Substitutions in a minibinder against a DUF433 protein

The target is a bacterial DUF433 domain-containing protein.

Target sequence: MSTDKTKAKSWVQTSAGVCGGEPCIRNTRHTVSGLVEWKKLGLSDDRILEHHPDLTLADLEVAWAYYASHREDIERALQDLEDI

Starting binder sequence: QTLKELLDELKDAEEDKDFDQLEKAAKEALEIIKEDAGSDPELKFIYEKAEKILKKIKRSKKKLKKSKSKYAERIYDRLVDRFPAVIVIYIELQ

The predicted pose of the binder on its target:
């Protein structure tokens, strides 16, 4: 399978009309920060997938990779929700 | 109505951007959790967490209607997504 930078770019999207500008998985409403929050609440990947039927394990792996490379941005988004 | 059915309603309401339906389904889920929790300390803690999130959702909805800013919209969307996550945790502890 070729490594396609366009595929990785389209996998995490920022769209003001969809996710309020937060990074989200493909054209879904599932933000990376939201998925990270589910994981931080203690849910396994399998349980997260059960409650996100439009996502696959590959989608979660992309979300976790994005979080690892953009940790400060994602943590800031989560902290903003806690401060409300 | 069961918590699992209410989770489906919450997800449908979020997808359809039907915020009144979402708030209604969230209140129903919270009432079920309150009755089920009884005196169990762990379940009461989760109930209080869910109740706090619902209060934040209601407050955020009012701010969004007033300002209509992208920031207010983002905060509301994030809070709405958080509530089902807590309900799922509650179900897993059953």
């Amino acid at each position: 399978m070729s490594t396609d930078k366009t595929k990785a770019k389209s996998w995490v999207q920022t769209s003001a009309g969809v996710c309020g500008g937060e990074p989200c998985i493909r054209n879904t409403r599932h933000t990376v920060s939201g998925l990270v929050e589910w994981k931080k609440l203690g849910l396994s990947d399998d349980r997260i997938l059960e409650h996100h039927p439009d996502l696959t394990l590959a989608d979660l792996e992309v979300a976790w990779a994005y979080y690892a490379s953009h940790r400060e941005d994602i943590e800031r988004a989560l902290q903003d929700l806690e401060d409300i | 109505q069961t918590l699992k059915e209410l989770l489906d309603e919450l997800k449908d309401a979020e997808e359809d951007k039907d915020f009144d339906q979402l708030e209604k389904a969230a209140k129903e889920a919270l009432e079920i959790i309150k009755e089920d929790a009884g005196s169990d300390p762990e379940l009461k803690f989760i109930y209080e967490k869910a109740e706090k999130i619902l209060k934040k959702i209601k407050r955020s909805k009012k701010k969004l209607k007033k300002s209509k800013s992208k920031y207010a919209e983002r905060i509301y969307d994030r809070l709405v997504d958080r509530f089902p996550a807590v309900i799922v945790i509650y179900i897993e502890l059953q």

Every structure and binding outcome here is a computed prediction, with no measurement behind it.

The binder's Asp81, on helix 4, has no lasting contact with the target. What does D81S do to the predicted affinity? Nothing meaningful. Serine finds no partner either, and the starting sequence remains the working design.

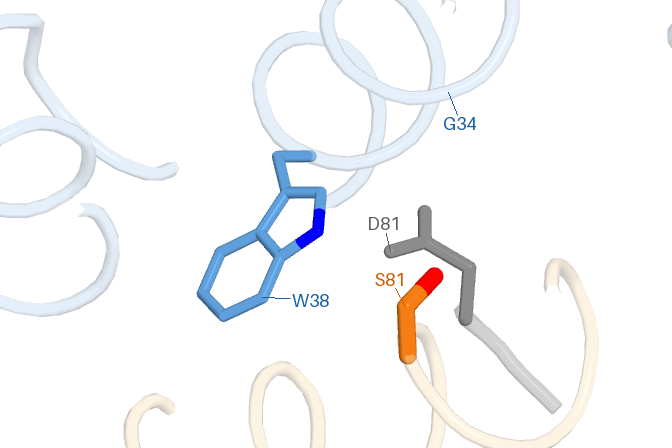
D81S, with the old side chain in gray, the new one in orange, and the target's Gly34 and Trp38 in blue. Throughout, dashed lines are the polar contacts of just the one model drawn; the text counts only contacts that most of the models share.

Glu92, on binder helix 4, forms a salt bridge with the target's Arg47 but lies near its like-charged Glu50. Following E92A, how does the binder compare with the working design? It is predicted to bind comparably, so Glu92 stays. Alanine only grazes Arg47; relief from repulsion may offset the lost bridge.

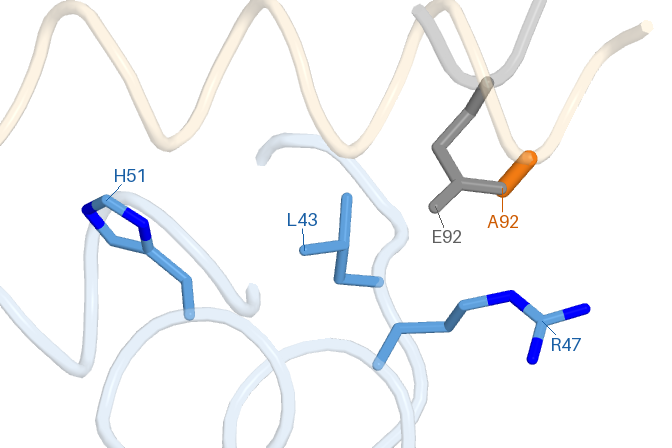
E92A beside the target's Leu43, Arg47 and His51.

Ile75, also on binder helix 4, rests against the target's Ile84. Does I75L hurt or help binding? Neither, by prediction. Leucine makes the same hydrophobic contact and is not adopted.

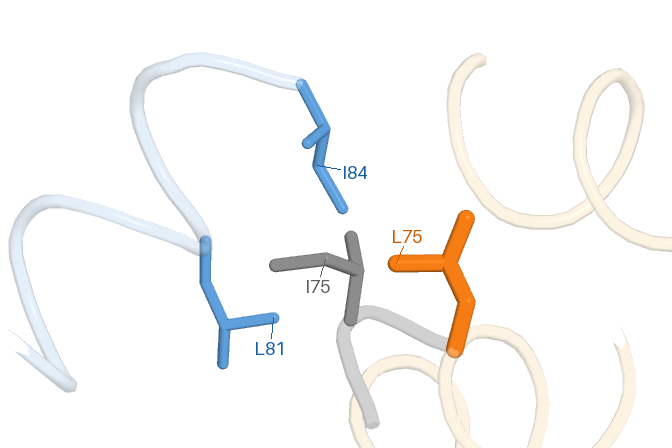
I75L with the target's Leu81 and Ile84.

Lys11, on binder helix 1, has no steady partner on the target. Does the K11T variant hold on more tightly? Seemingly not; its modelled grip stays similar, and lysine remains. Threonine brushes the target's His51. Elsewhere, binder Arg74 meets target Cys19 and binder Asp81 hydrogen-bonds to target Trp38 and His52, without evident benefit.

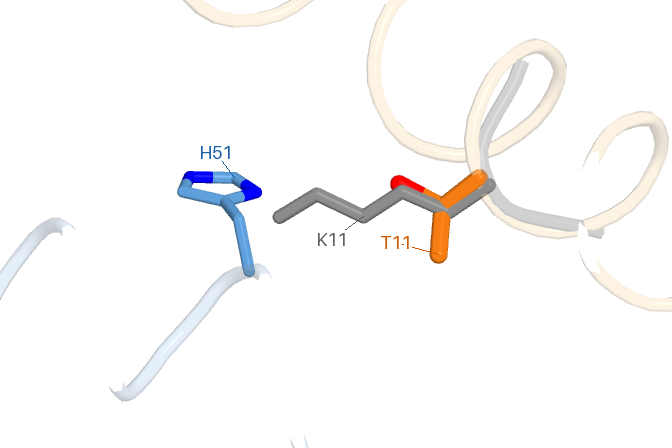
K11T near the target's His51, with the old binder laid onto the new pose.

Ala85, on binder helix 4, sits against the target's Trp38. What does A85D do to affinity? The computed affinity holds steady, so alanine stays. Aspartate keeps the contact and adds a hydrogen bond to Trp38, while binder Glu92 gains one to target His51. The cost of taking a carboxylate out of water may cancel these gains.

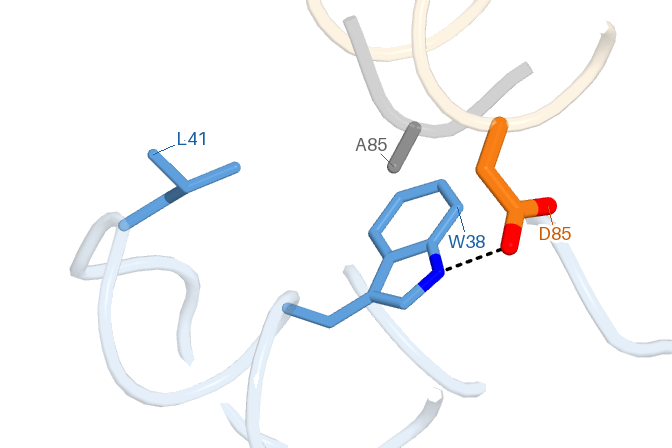
A85D beside the target's Trp38 and Leu41.

Pro84 lies within binder helix 4 and makes no sustained target contact. How does P84L compare with the working design? It is predicted to bind far better, and becomes the new working design. Leucine itself only skims the target's Trp38, but the binder's Lys11 and Asp81 now hydrogen-bond to target His51 and Trp38 respectively, and its Arg74 forms a salt bridge with target Glu22. Proline lacks the backbone NH that a helix uses for hydrogen bonding, so replacing it probably lets this helix settle better against the target.

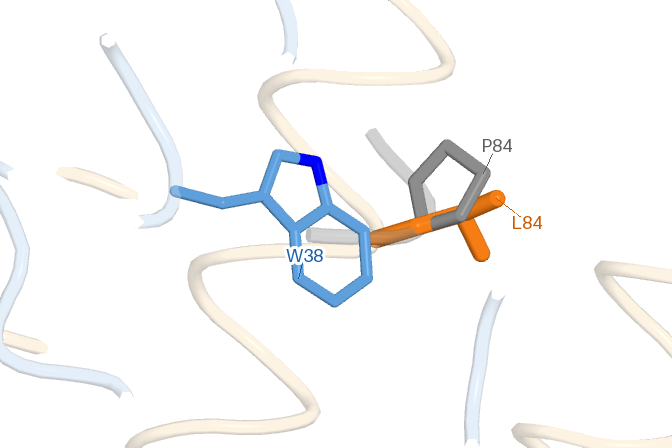
P84L with the target's Trp38.

The binder's Asp81 now both leans on and hydrogen-bonds to the target's Trp38. Does D81V hurt or help? It hurts predicted binding greatly and is discarded. Valine hardly reaches Trp38, and binder Arg74 loses its packing and salt bridge with target Glu22, although binder Arg82 gains a hydrogen bond to the backbone of target Leu78. Valine's side chain cannot accept a hydrogen bond, and its branching suits helices poorly. Serine may have been tolerated earlier because it is polar, or because Asp81 then had no contact to lose.

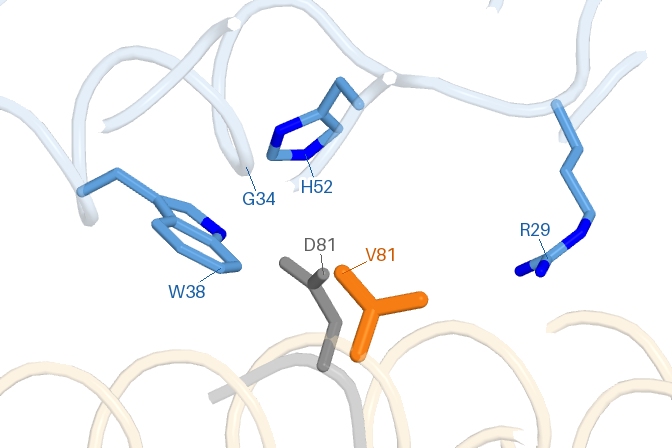
D81V among the target's Arg29, Gly34, Trp38 and His52.

Ile89, on binder helix 4, touches the target's Leu43. Does the I89W variant hold on more tightly? Yes, according to the prediction, and the substitution is carried forward. Tryptophan lies against target Leu41 instead, and binder Arg82 hydrogen-bonds to the backbone of target Leu78. The broad ring plausibly covers this hydrophobic patch more fully.

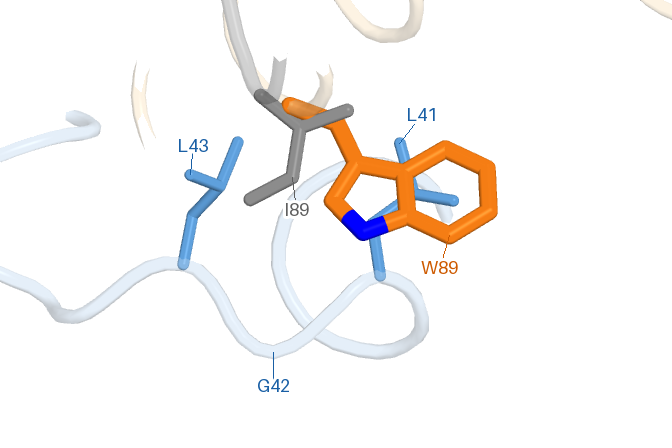
I89W beside the target's Leu41, Gly42 and Leu43.

In the working design, Arg74 on binder helix 4 now rests on the target's Cys19. What does R74F do to affinity? It raises the predicted affinity, so this step is kept. Phenylalanine nestles against the target's loop residues Cys19, Gly20, Glu22 and Thr31. Binder Tyr71 also reaches Gly20, while binder Arg78 gives up a hydrogen bond to target Ser33. A flat, rigid ring likely fits this loop surface better than a flexible, charged chain.

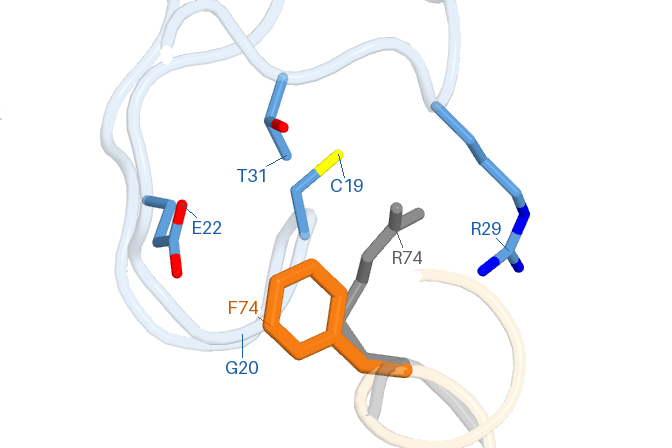
R74F with the target's Cys19, Gly20, Glu22, Arg29 and Thr31.

The binder's Glu92 now lies along the target's Leu43 and Arg47, salt-bridging the latter. Following E92L, how does binding compare? It is computed to be about the same, and glutamate stays. Leucine touches both residues without the bridge, which suggests, as alanine did, that the charge pair adds little overall.

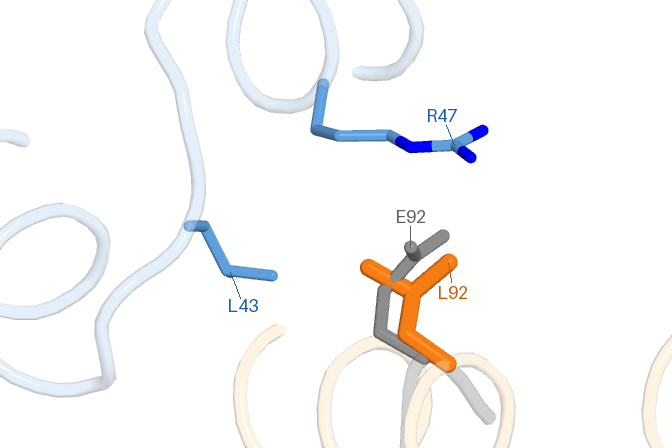
E92L beside the target's Leu43 and Arg47.

Lys56, on binder helix 3, hydrogen-bonds to the backbone of the target's Glu82 and Ile84 and leans on Ile84. Does K56Y hurt or help? It hurts modelled binding, so lysine is retained. Tyrosine merely grazes Glu82. Binder Arg82 loses its packing against target Glu37 and its bond to target Leu78, and binder Tyr71 leaves target Gly20. New salt bridges from the binder's Glu73 and Asp77 to target Arg29 do not compensate, and binder Lys17 brings a like charge near that arginine. A slender, positive hydrogen-bond donor probably holds the target's acidic C-terminal end as a bulky ring cannot.

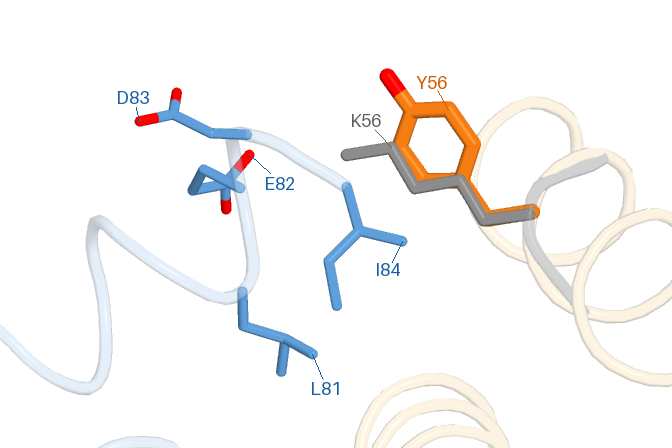
K56Y near the target's Leu81, Glu82, Asp83 and Ile84.

Glu14, on binder helix 1, makes no regular contact with the target. Does the E14Y variant grip more tightly? Seemingly not; its predicted hold is similar, and it is set aside. Tyrosine finds no partner either. Binder Asp81 comes near the like-charged target Glu37, and binder Tyr71 slips off target Gly20, at no apparent cost.

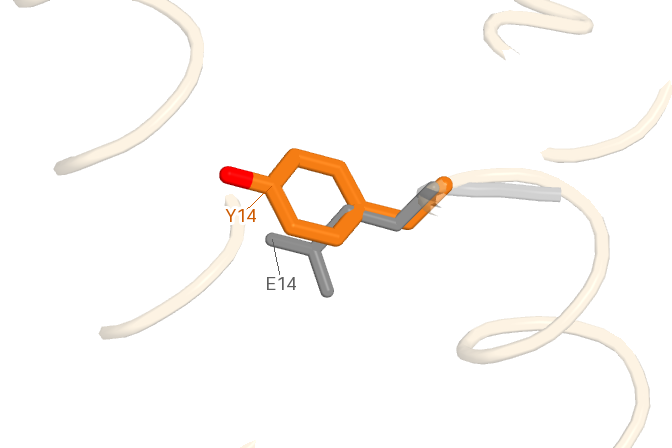
E14Y, with no target residue close enough to be drawn.

Its neighbour in the binder, Glu15, is likewise unengaged. What does E15N do to affinity? Nothing meaningful is predicted. Asparagine also stays clear of the target, and the working design is unchanged.

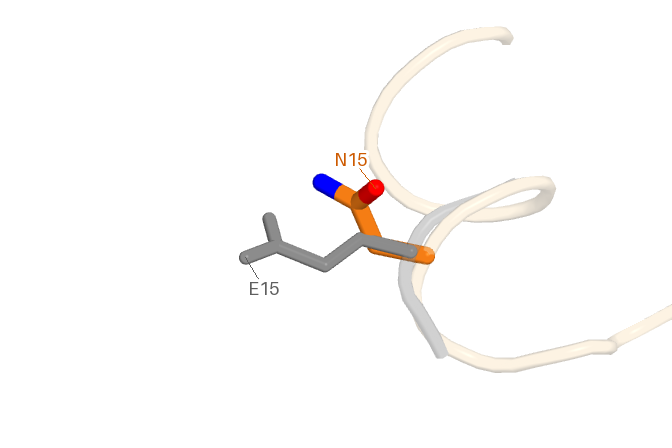
E15N, with no target residue near enough to show.

Return to the binder's Glu92, which touches target Leu43 and pairs with target Arg47. How does E92D compare with the working design? It is expected to bind comparably and is not kept. The shorter acid preserves the salt bridge and the Leu43 contact, at a position that appears tolerant.

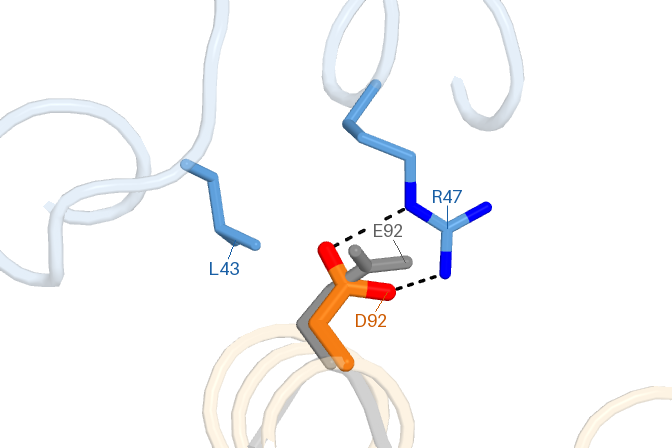
E92D with the target's Leu43 and Arg47.

Tyr71, on binder helix 4, lies against the target's Gly20. Does Y71F hurt or help binding? Neither, in the computation, so tyrosine stays. Phenylalanine has no stable target contact, and binder Asp81 sits near the negative charge of target Glu37. The touch on Gly20 from this position seems dispensable.

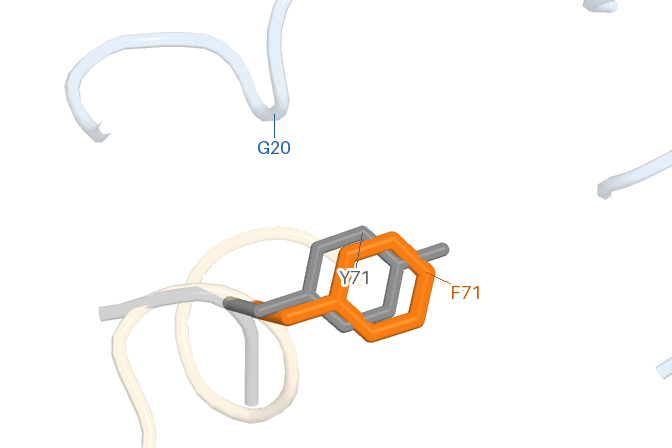
Y71F near the target's Gly20.

The binder's Ala85 still rests on the target's Trp38. Does the A85G variant hold on more tightly? Apparently not; its modelled grip is much the same, and alanine remains. Glycine lightly brushes target Trp38, Leu41 and Leu43. Binder Asp81 trades its packing against Trp38 for a backbone hydrogen bond to it, binder Tyr71 leaves target Gly20, and binder Lys17 approaches the like-charged target Arg29. The contacts do not explain why these shifts balance.

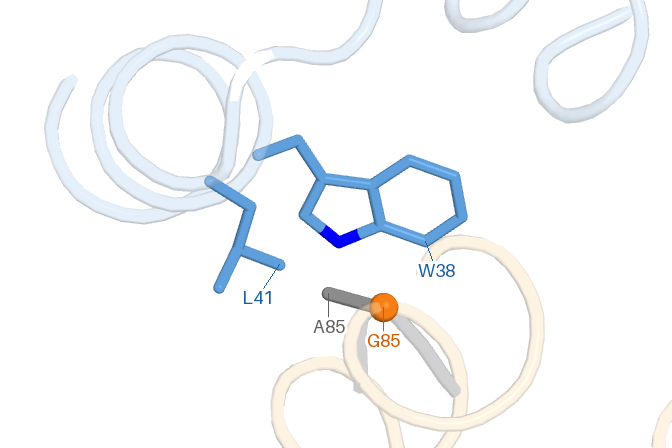
A85G beside the target's Trp38 and Leu41.

The binder's Lys11 now touches and hydrogen-bonds to the target's His51. What does K11S do to affinity? The predicted affinity holds steady, and lysine stays. Serine loses those contacts, but binder Leu7 meets His51 and binder Asp81 hydrogen-bonds to target His52, perhaps making up the difference.

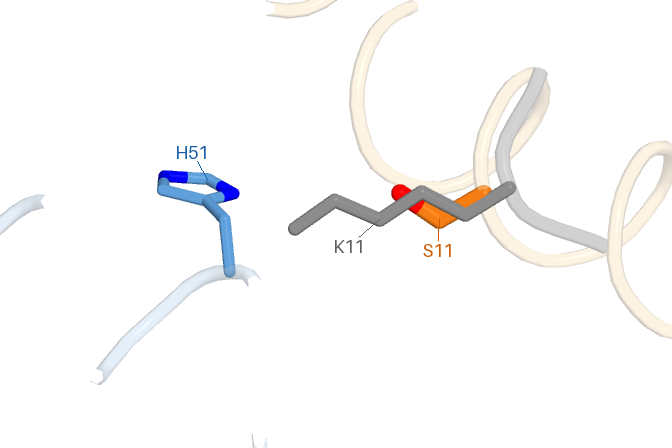
K11S with the target's His51.

Leu79, on binder helix 4, sits against the target's Leu81. Following L79F, how does the binder compare with the working design? It is predicted to bind about as well, so leucine is retained. Phenylalanine reaches target Ile84 as well as Leu81, and binder Arg78 regains its bond to target Ser33. However, binder Lys56 no longer leans on Ile84, nor binder Tyr71 on target Gly20, so the ring may simply redistribute contact.

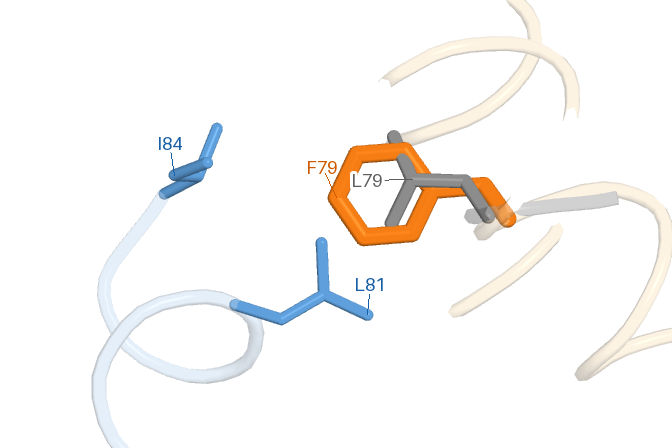
L79F beside the target's Leu81 and Ile84.

The best design overall carries R74F/P84L/I89W. It is predicted to bind far better than the starting binder, and its interface is modelled with confidence.

Final binder sequence: QTLKELLDELKDAEEDKDFDQLEKAAKEALEIIKEDAGSDPELKFIYEKAEKILKKIKRSKKKLKKSKSKYAEFIYDRLVDRFLAVIVWYIELQ

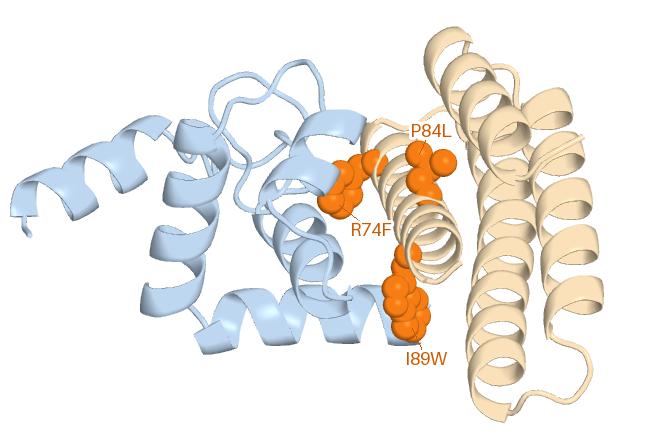
The whole final complex, with the target in pale blue, the binder in pale orange, and the side chains that differ from the start as orange spheres.

What, then, does this target want from a binder? The predictions favor a helix 4 with leucine in place of proline at 84, and with aromatic rings on either side: Phe74 against the target's loops around Cys19 and Thr31, and Trp89 against its Leu41. Between them, they favor the binder's Asp81 as a hydrogen-bond acceptor for target Trp38. On helix 3, they favor Lys56 as a donor to the target's C-terminal backbone.

The modelled interface also uses the binder's Arg78 and Arg82 to pair with target Glu37, with Arg82 reaching target Glu82 too, and binder Val88 to cover target Trp38, Leu43 and His51, though no step tests these positions. Hydrophobic side chains at binder positions 75 and 79 meet target Ile84 and Leu81, while positions 11, 14, 15, 71, 85 and 92 accept the substitutions tried with little change in predicted binding. The choices to avoid, on these predictions, are proline at 84, valine in place of an engaged Asp81, and tyrosine in place of Lys56.